# Mutational analysis of a minibinder against an endonuclease

The target was an endonuclease from the Bacteroidota/Chlorobiota group.

Target sequence: MFQVYALYSPRFDEIYIGYSTNAKKRLASHNNERNKSYTKRYRPWKIVFTEEFDTRSEAMRRERELKTAKGREYVWSKVKEMFG

Starting sequence of the 75-residue minibinder: QPLRLTPEEHLAMLREFIRDFKEGEFEAGDGVDFVLINMTPEQREALPEEVKREIARTLREYDRRARERAAREAQ

Predicted complex (target, then binder):
């Protein structure tokens, strides 16, 4: 089981899109003070949504779709619904 | 008020991620995607042409290598 997830940084008004087998664990990792990734700058991250897939390939394809101009519009509409 | 990044700051991040990717930092390809999804279409269009070409090259190679890794892990 793979999850595609979208995160929002209220502090910077930025989104992040990724996939994993455990989106809640990945959210905690992004928010950890020991985070050494470029995403640490934008903490705290809040989850916007997750989508579940049976295979890694399906999740990777969906992640790519969400990173297109149309996919970006969809993600930002969800951010507005939850945080707007 | 959000602490929004300027277009100049986004461009600087793109140049750094592209450089890091060329130097072997595979995860820098993810950083290129991250900057792009947070830019407007107008901001992306305004990027220097050489940067647009480098972005395309970087993302194509990043995507290819990511798919290869996923295929090996599935075996």
């Amino acid at each position: 089981m793979f999850q595609v997830y979208a995160l929002y940084s209220p502090r910077f008004d930025e989104i992040y899109i990724g996939y994993s087998t455990n989106a809640k664990k990945r959210l905690a990792s992004h928010n950890n003070e020991r985070n050494k990734s470029y995403t640490k700058r934008y903490r705290p991250w809040k989850i916007v949504f997750t989508e579940e897939f049976d295979t890694r390939s399906e999740a990777m394809r969906r992640e790519r779709e969400l990173k297109t101009a149309k996919g970006r519009e969809y993600v930002w509409s969800k951010v507005k619904e939850m945080f707007g | 008020q959000p602490l929004r990044l300027t277009p100049e700051e986004h461009l600087a991040m793109l140049r750094e991620f592209i450089r890091d990717f060329k130097e072997g930092e595979f995860e820098a390809g993810d950083g290129v995607d991250f900057v792009l999804i947070n830019m407007t279409p107008e901001q992306r269009e305004a990027l220097p042409e050489e940067v647009k070409r480098e972005i395309a090259r970087t993302l194509r190679e990043y995507d290819r290598r990511a798919r290869e890794r996923a295929a090996r892990e599935a075996q």

All structures and binding effects described here were predicted by computation, and none was measured in the laboratory.

## The N-terminal loop and the start of helix 1

The first candidate carried Arg4Asn, a mutation predicted to compromise affinity for the target. In the binder's N-terminal loop, Arg4 had rested against target Asp13 and formed a salt bridge with it. The shorter, neutral asparagine only grazed target Phe12 and Asp13, and binder Ala70 also lost its contact with target Met60. The length and charge of arginine probably suited this acidic site, and the starting design remained the incumbent, the best design so far.

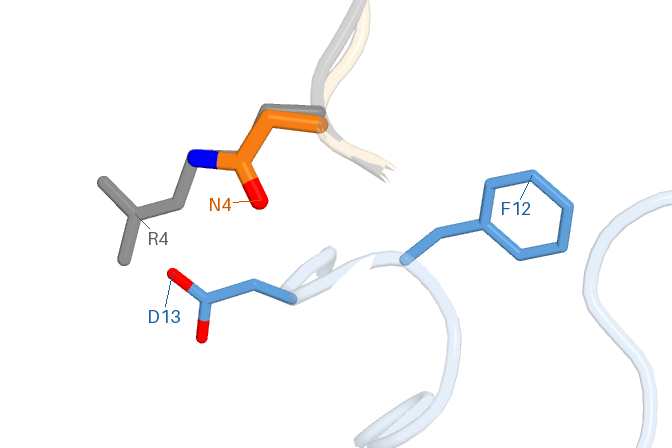
Arg4Asn is shown with the old side chain in gray, the new one in orange, and target Phe12 and Asp13 in blue. Dashes in these pictures mark polar contacts in a single prediction; a bond that most other predictions lack is treated as absent in the text.

Relative to the incumbent, Pro2Trp was expected to bind far worse. Pro2, in the same loop, had lain against target Asp13, whereas the tryptophan candidate could not be placed on the target with confidence. The bulky indole may have been hard to accommodate, or the loop may have depended on the rigidity of proline.

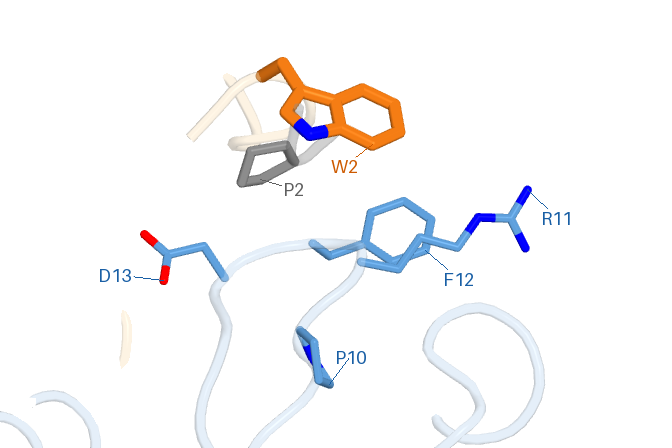
Pro2Trp is shown beside target Pro10, Arg11, Phe12 and Asp13.

His10Asn made the binder engage the target less well in the predictions. From helix 1, His10 had formed a hydrogen bond to target Glu14, but asparagine kept no stable contact with the target. An amide can also donate a hydrogen bond, so the likely difficulty was its shorter reach.

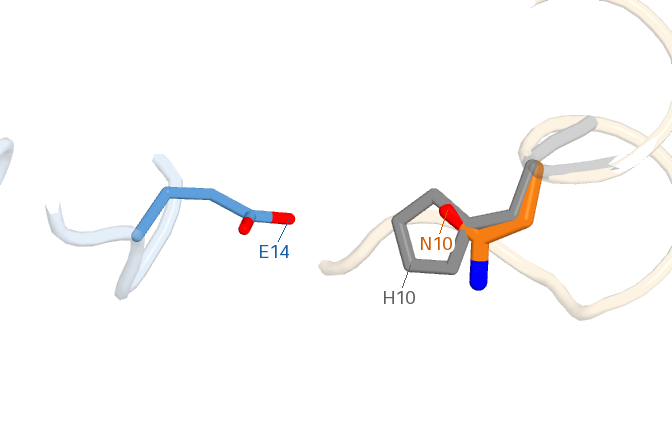
His10Asn is shown with target Glu14.

## Helices 1 and 2 at the target's tyrosines

The Asp30Glu+Asp63Ala double mutation severely compromised predicted affinity. Binder Asp30, in helix 2, had formed hydrogen bonds to target Tyr16 and Tyr38 and a salt bridge with target Lys67, despite lying near the like charge of target Glu63. Binder Asp63, in helix 4, had paired with target Arg64. No reliable binding mode emerged for the candidate. Lengthening the first acid may have displaced its carboxylate, and removing the second eliminated a charged partner, but the two effects could not be separated.

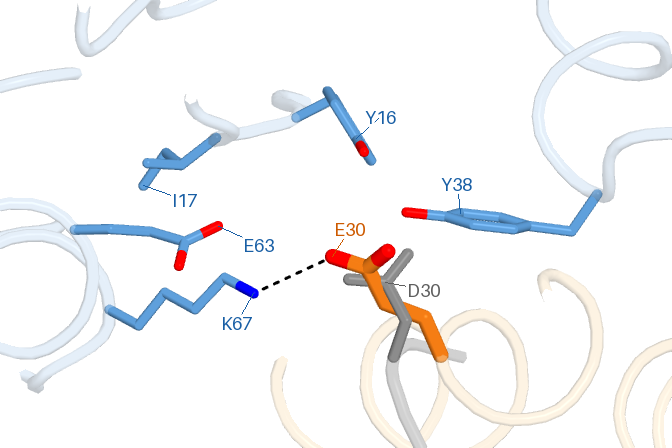
Asp30Glu is shown among target Tyr16, Ile17, Tyr38, Glu63 and Lys67.

Compared with the incumbent, Phe17Tyr was predicted to bind worse. Both rings leaned on target Tyr38 from helix 1, and the added hydroxyl found no hydrogen-bond partner on the target. Binder Asp30 gained packing against that tyrosine, but binder Asn38, Asp63 and Ala70 lost, respectively, a hydrogen bond to target Glu14, a salt bridge with target Arg64 and contact with target Met60. These scattered losses suggested a shift in how the binder sat.

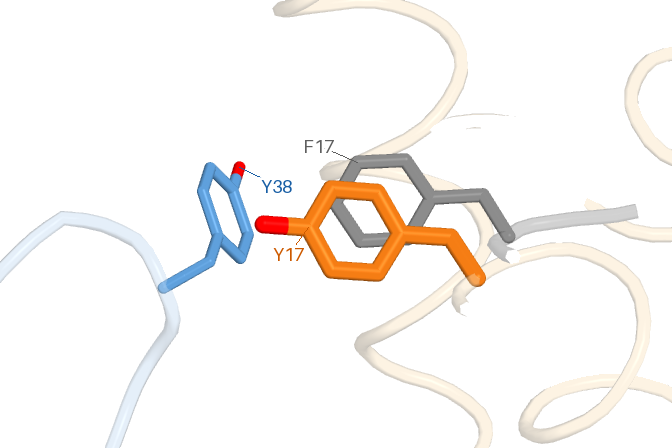
Phe17Tyr is shown next to target Tyr38.

Met13Gln made the design a better binder in the model, and this candidate became the incumbent. Methionine at this helix 1 position had only brushed target Tyr42, whereas glutamine formed a hydrogen bond to it. Binder Leu5 ceased to lie against the same tyrosine, but the new polar interaction, from a side chain of similar length, apparently outweighed that loss.

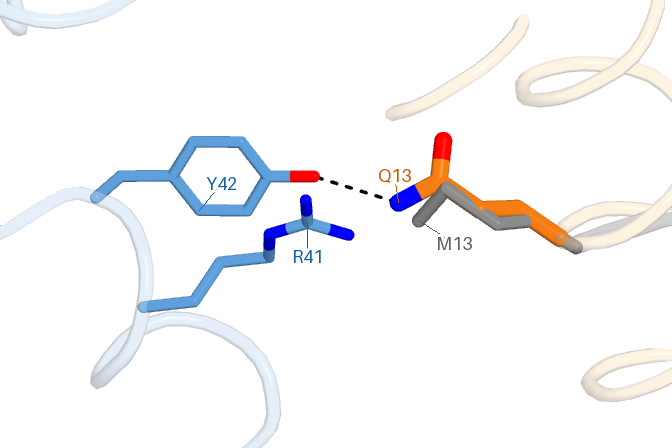
Met13Gln is shown with target Arg41 and Tyr42.

Added to that background, Phe17Leu+Pro41Asp boosted predicted affinity, and both mutations were carried forward. Leu17 preserved the contact with target Tyr38, which therefore did not require an aromatic partner. In helix 3, Pro41 had made no lasting contact, and Asp41 only skimmed target Arg72. Elsewhere, binder Leu5 returned to target Tyr42 and binder Asp30 settled against target Tyr16 and Tyr38, while the backbones of binder Ile37 and Met39 lost their hydrogen bonds to target Arg72. The smaller leucine may have allowed closer seating, or the new acid may have complemented the arginine, but neither mutation was tested alone.

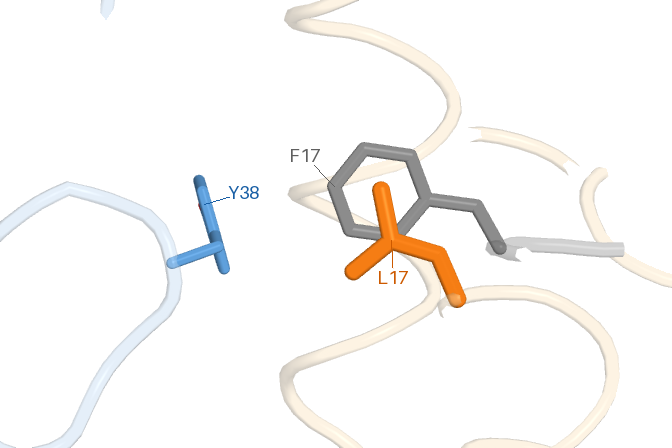
Phe17Leu is shown beside target Tyr38.

## The binding face of helix 2

Relative to the new incumbent, Phe34Val was predicted to bind far worse. Phe34 had projected from helix 2 into a largely aromatic pocket formed by target Ile15, Tyr16, Tyr38, Tyr42 and Trp45. With valine, the complex could not be modelled convincingly. This short, branched side chain probably left much of the pocket empty.

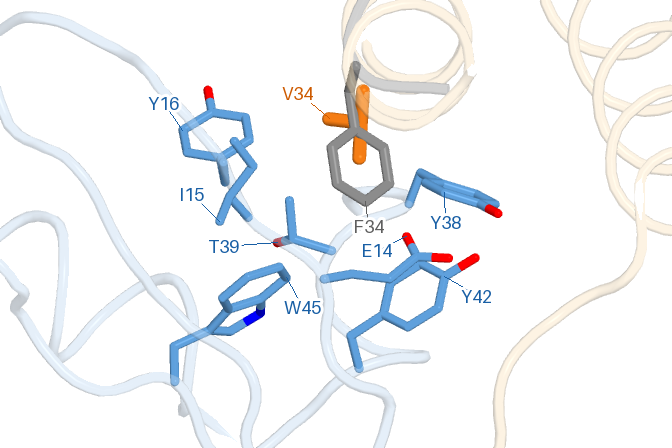
Phe34Val is shown among target Glu14, Ile15, Tyr16, Tyr38, Thr39, Tyr42 and Trp45.

Phe34Leu also made the modelled binding much weaker. Leucine reached target Tyr16, Thr39, Tyr42 and Trp45, but lacked the contacts of phenylalanine with target Ile15 and Tyr38. Binder Asp30 lost its hydrogen bond and packing with target Tyr38, and binder Leu5 parted from target Phe12. New polar links from binder Gln13, Glu16 and the Ile37 backbone to target Tyr38, Arg41 and Arg72, respectively, did not compensate. Together, the two substitutions implied that hydrophobicity alone was insufficient and that the pocket favored a broad, flat ring.

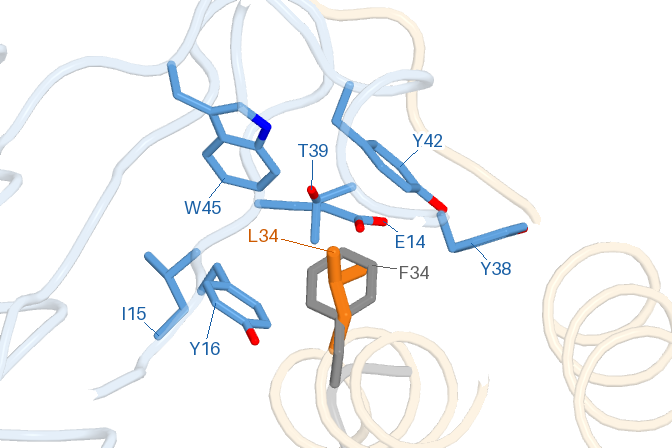
Phe34Leu is shown with target Glu14, Ile15, Tyr16, Tyr38, Thr39, Tyr42 and Trp45.

The Ile37Glu mutation sharply reduced computed affinity. One helical turn beyond binder Phe34, Ile37 had nestled against target Ile17, Lys67 and Arg72, and its replacement left the binder's position uncertain. The two basic neighbors might have seemed suitable partners for an acid. More probably, the site used their aliphatic stems, with the target isoleucine, as a nonpolar surface on which burying a carboxylate was costly.

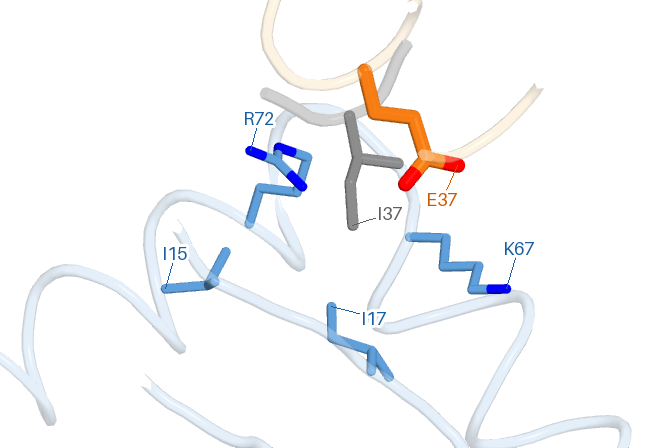
Ile37Glu is shown near target Ile15, Ile17, Lys67 and Arg72.

Against the incumbent, Asp30Phe was expected to bind far more weakly. Binder Asp30 had both touched and hydrogen-bonded to target Tyr16 and Tyr38 while pairing with target Lys67, and no dependable complex was obtained with phenylalanine. The mutation removed the charge near target Glu63, but a phenyl ring could supply neither the hydrogen bonds nor the salt bridge. A need for a short, precisely placed carboxylate would also fit the earlier candidate containing Asp30Glu.

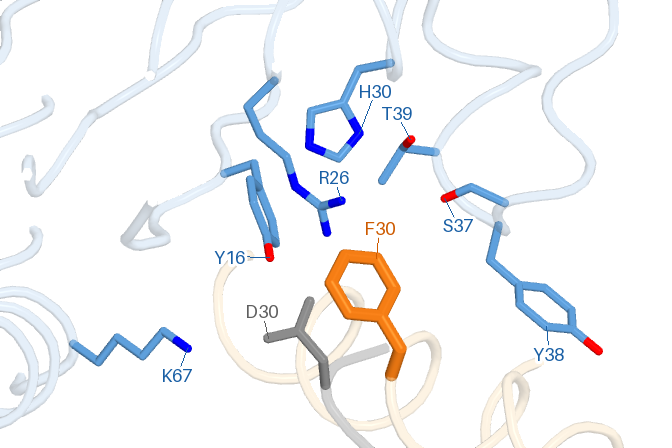
Asp30Phe is shown among target Tyr16, Arg26, His30, Ser37, Tyr38, Thr39 and Lys67.

Gly31Met+Arg44Gln made the design bind less well in the predictions. The backbone of binder Gly31 had formed a hydrogen bond to target Tyr38, and methionine instead laid a side chain across target Tyr16, Tyr38 and Thr39. In helix 3, Gln44 removed the like-charge approach of Arg44 to target Arg72 but made no persistent contact of its own. Meanwhile, binder Asp30 lost its hydrogen bond and packing with target Tyr38, and binder Leu5 lost contact with target Tyr42. Crowding by methionine was a plausible cause, although a contribution from Arg44Gln could not be excluded.

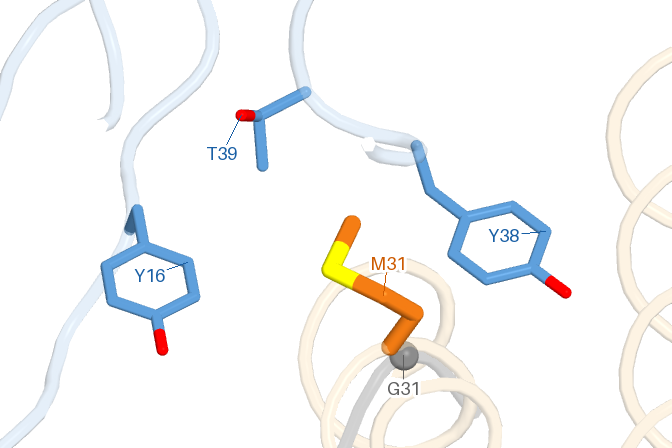
Gly31Met is shown with target Tyr16, Tyr38 and Thr39.

The Asp33Tyr mutation raised predicted affinity and was retained in the new incumbent. Binder Asp33 had lain against target Lys67 and formed a salt bridge with it, whereas tyrosine kept only the packing. The backbone hydrogen bond to target Tyr38 moved from binder Gly31 to Glu27, and binder Phe34 lost its contact with that tyrosine. An aromatic ring may have covered the lysine's long side chain more effectively, and the salt bridge may have been dispensable because binder Asp30 already provided a countercharge.

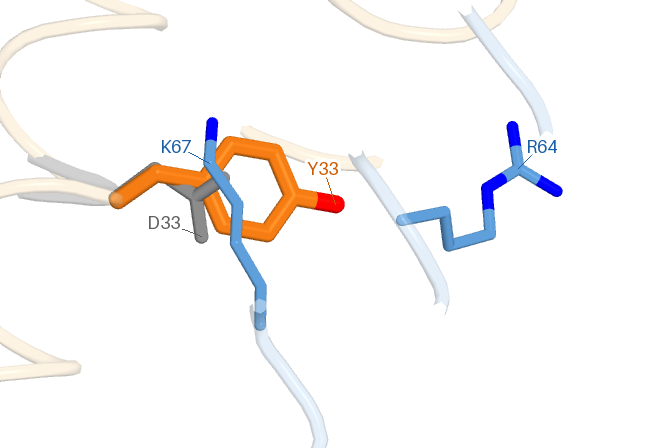
Asp33Tyr is shown beside target Arg64 and Lys67.

Relative to this incumbent, Gly31Trp was predicted to bind far worse. Glycine had by then made only marginal contact with target Tyr38, while tryptophan pressed against target Tyr16, Tyr38 and Thr39. Target Tyr38 lost its hydrogen bond to the backbone of binder Glu27, along with its hydrogen bond and packing with binder Asp30. Methionine had been accompanied by the same disruption at Asp30, suggesting that the absence of a side chain at position 31 let helix 2 approach the tyrosine closely.

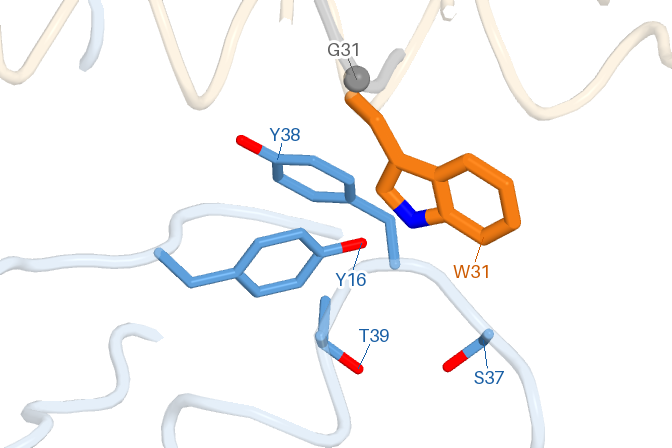
Gly31Trp is shown near target Tyr16, Ser37, Tyr38 and Thr39.

## Polar contacts of helices 1 and 4

Gln13Pro made the design a much poorer binder in the model. Proline abolished the hydrogen bond from Gln13 to target Tyr42 and held no consistent contact in its place. Binder Pro2 and Leu5 both lost contact with target Phe12, although binder Phe34 regained target Tyr38 and binder Asn38 recovered a hydrogen bond to target Glu14. Because proline lacks a backbone amide hydrogen, it probably also distorted helix 1 and shifted the preceding loop.

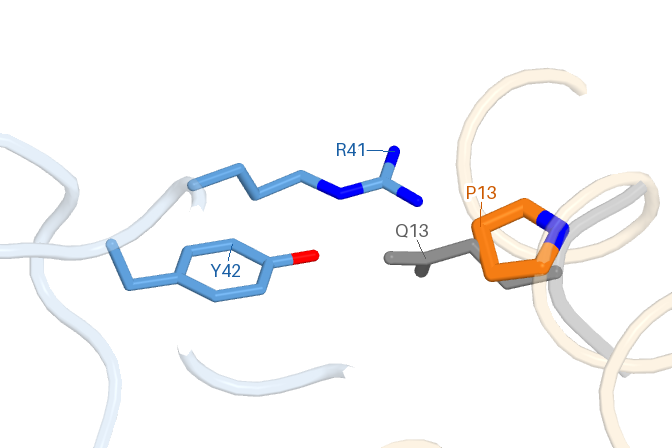
Gln13Pro is shown with target Arg41 and Tyr42.

The Arg69Gln+Glu73Asp double mutation spared predicted affinity, leaving it about the same, and the incumbent was kept. In helix 4, neither arginine nor glutamine at position 69 engaged the target steadily, and Asp73 preserved the salt bridge that Glu73 had made with target Arg56. This end of the interface appeared to tolerate an acid of either length.

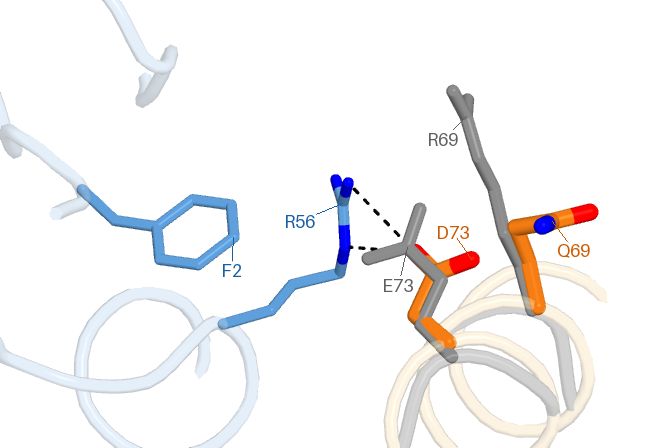
Arg69Gln+Glu73Asp is shown with target Phe2 and Arg56.

## The interface as a whole

The best design overall carried Met13Gln+Phe17Leu+Asp33Tyr+Pro41Asp. It was predicted to bind far better than the starting design, and its interface was modelled with confidence.

Final sequence: QPLRLTPEEHLAQLRELIRDFKEGEFEAGDGVYFVLINMTDEQREALPEEVKREIARTLREYDRRARERAAREAQ

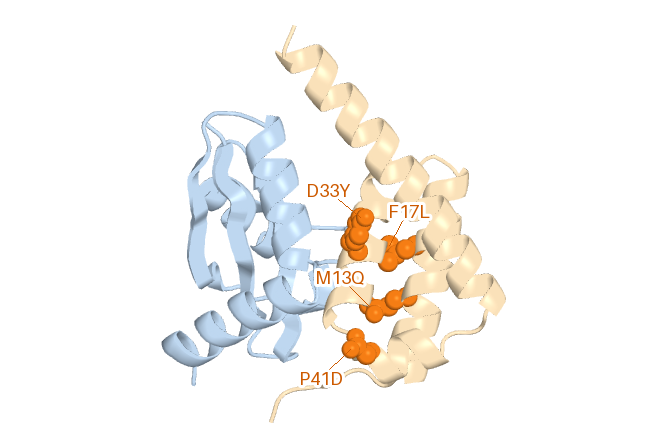
The final complex is shown with the target in pale blue, the binder in pale orange, and the side chains that differ from the start as orange spheres.

The predictions favored a binder centered on a closely fitted helix 2. They preferred phenylalanine at position 34 for the pocket lined by target Ile15, Tyr16, Tyr42 and Trp45, a nonpolar isoleucine at 37, and aspartate at 30 to link target Tyr16, Tyr38 and Lys67. Glycine was favored at 31, and tyrosine served better than aspartate at 33, against target Lys67.

Around this center, the predictions favored binder Pro2 and Arg4 at target Asp13, binder His10 at target Glu14, and binder Gln13 at target Tyr42. Binder Leu17 and Asp41 were supported only as a pair, and either acid at position 73 could partner target Arg56. The changes to avoid were smaller aliphatic residues at 34, an acid at 37, loss of the aspartate at 30, bulk at 2 or 31, asparagine at 4 or 10, tyrosine at 17 and proline at 13. Added packing brought no predicted benefit when it separated binder Asp30 from target Tyr38.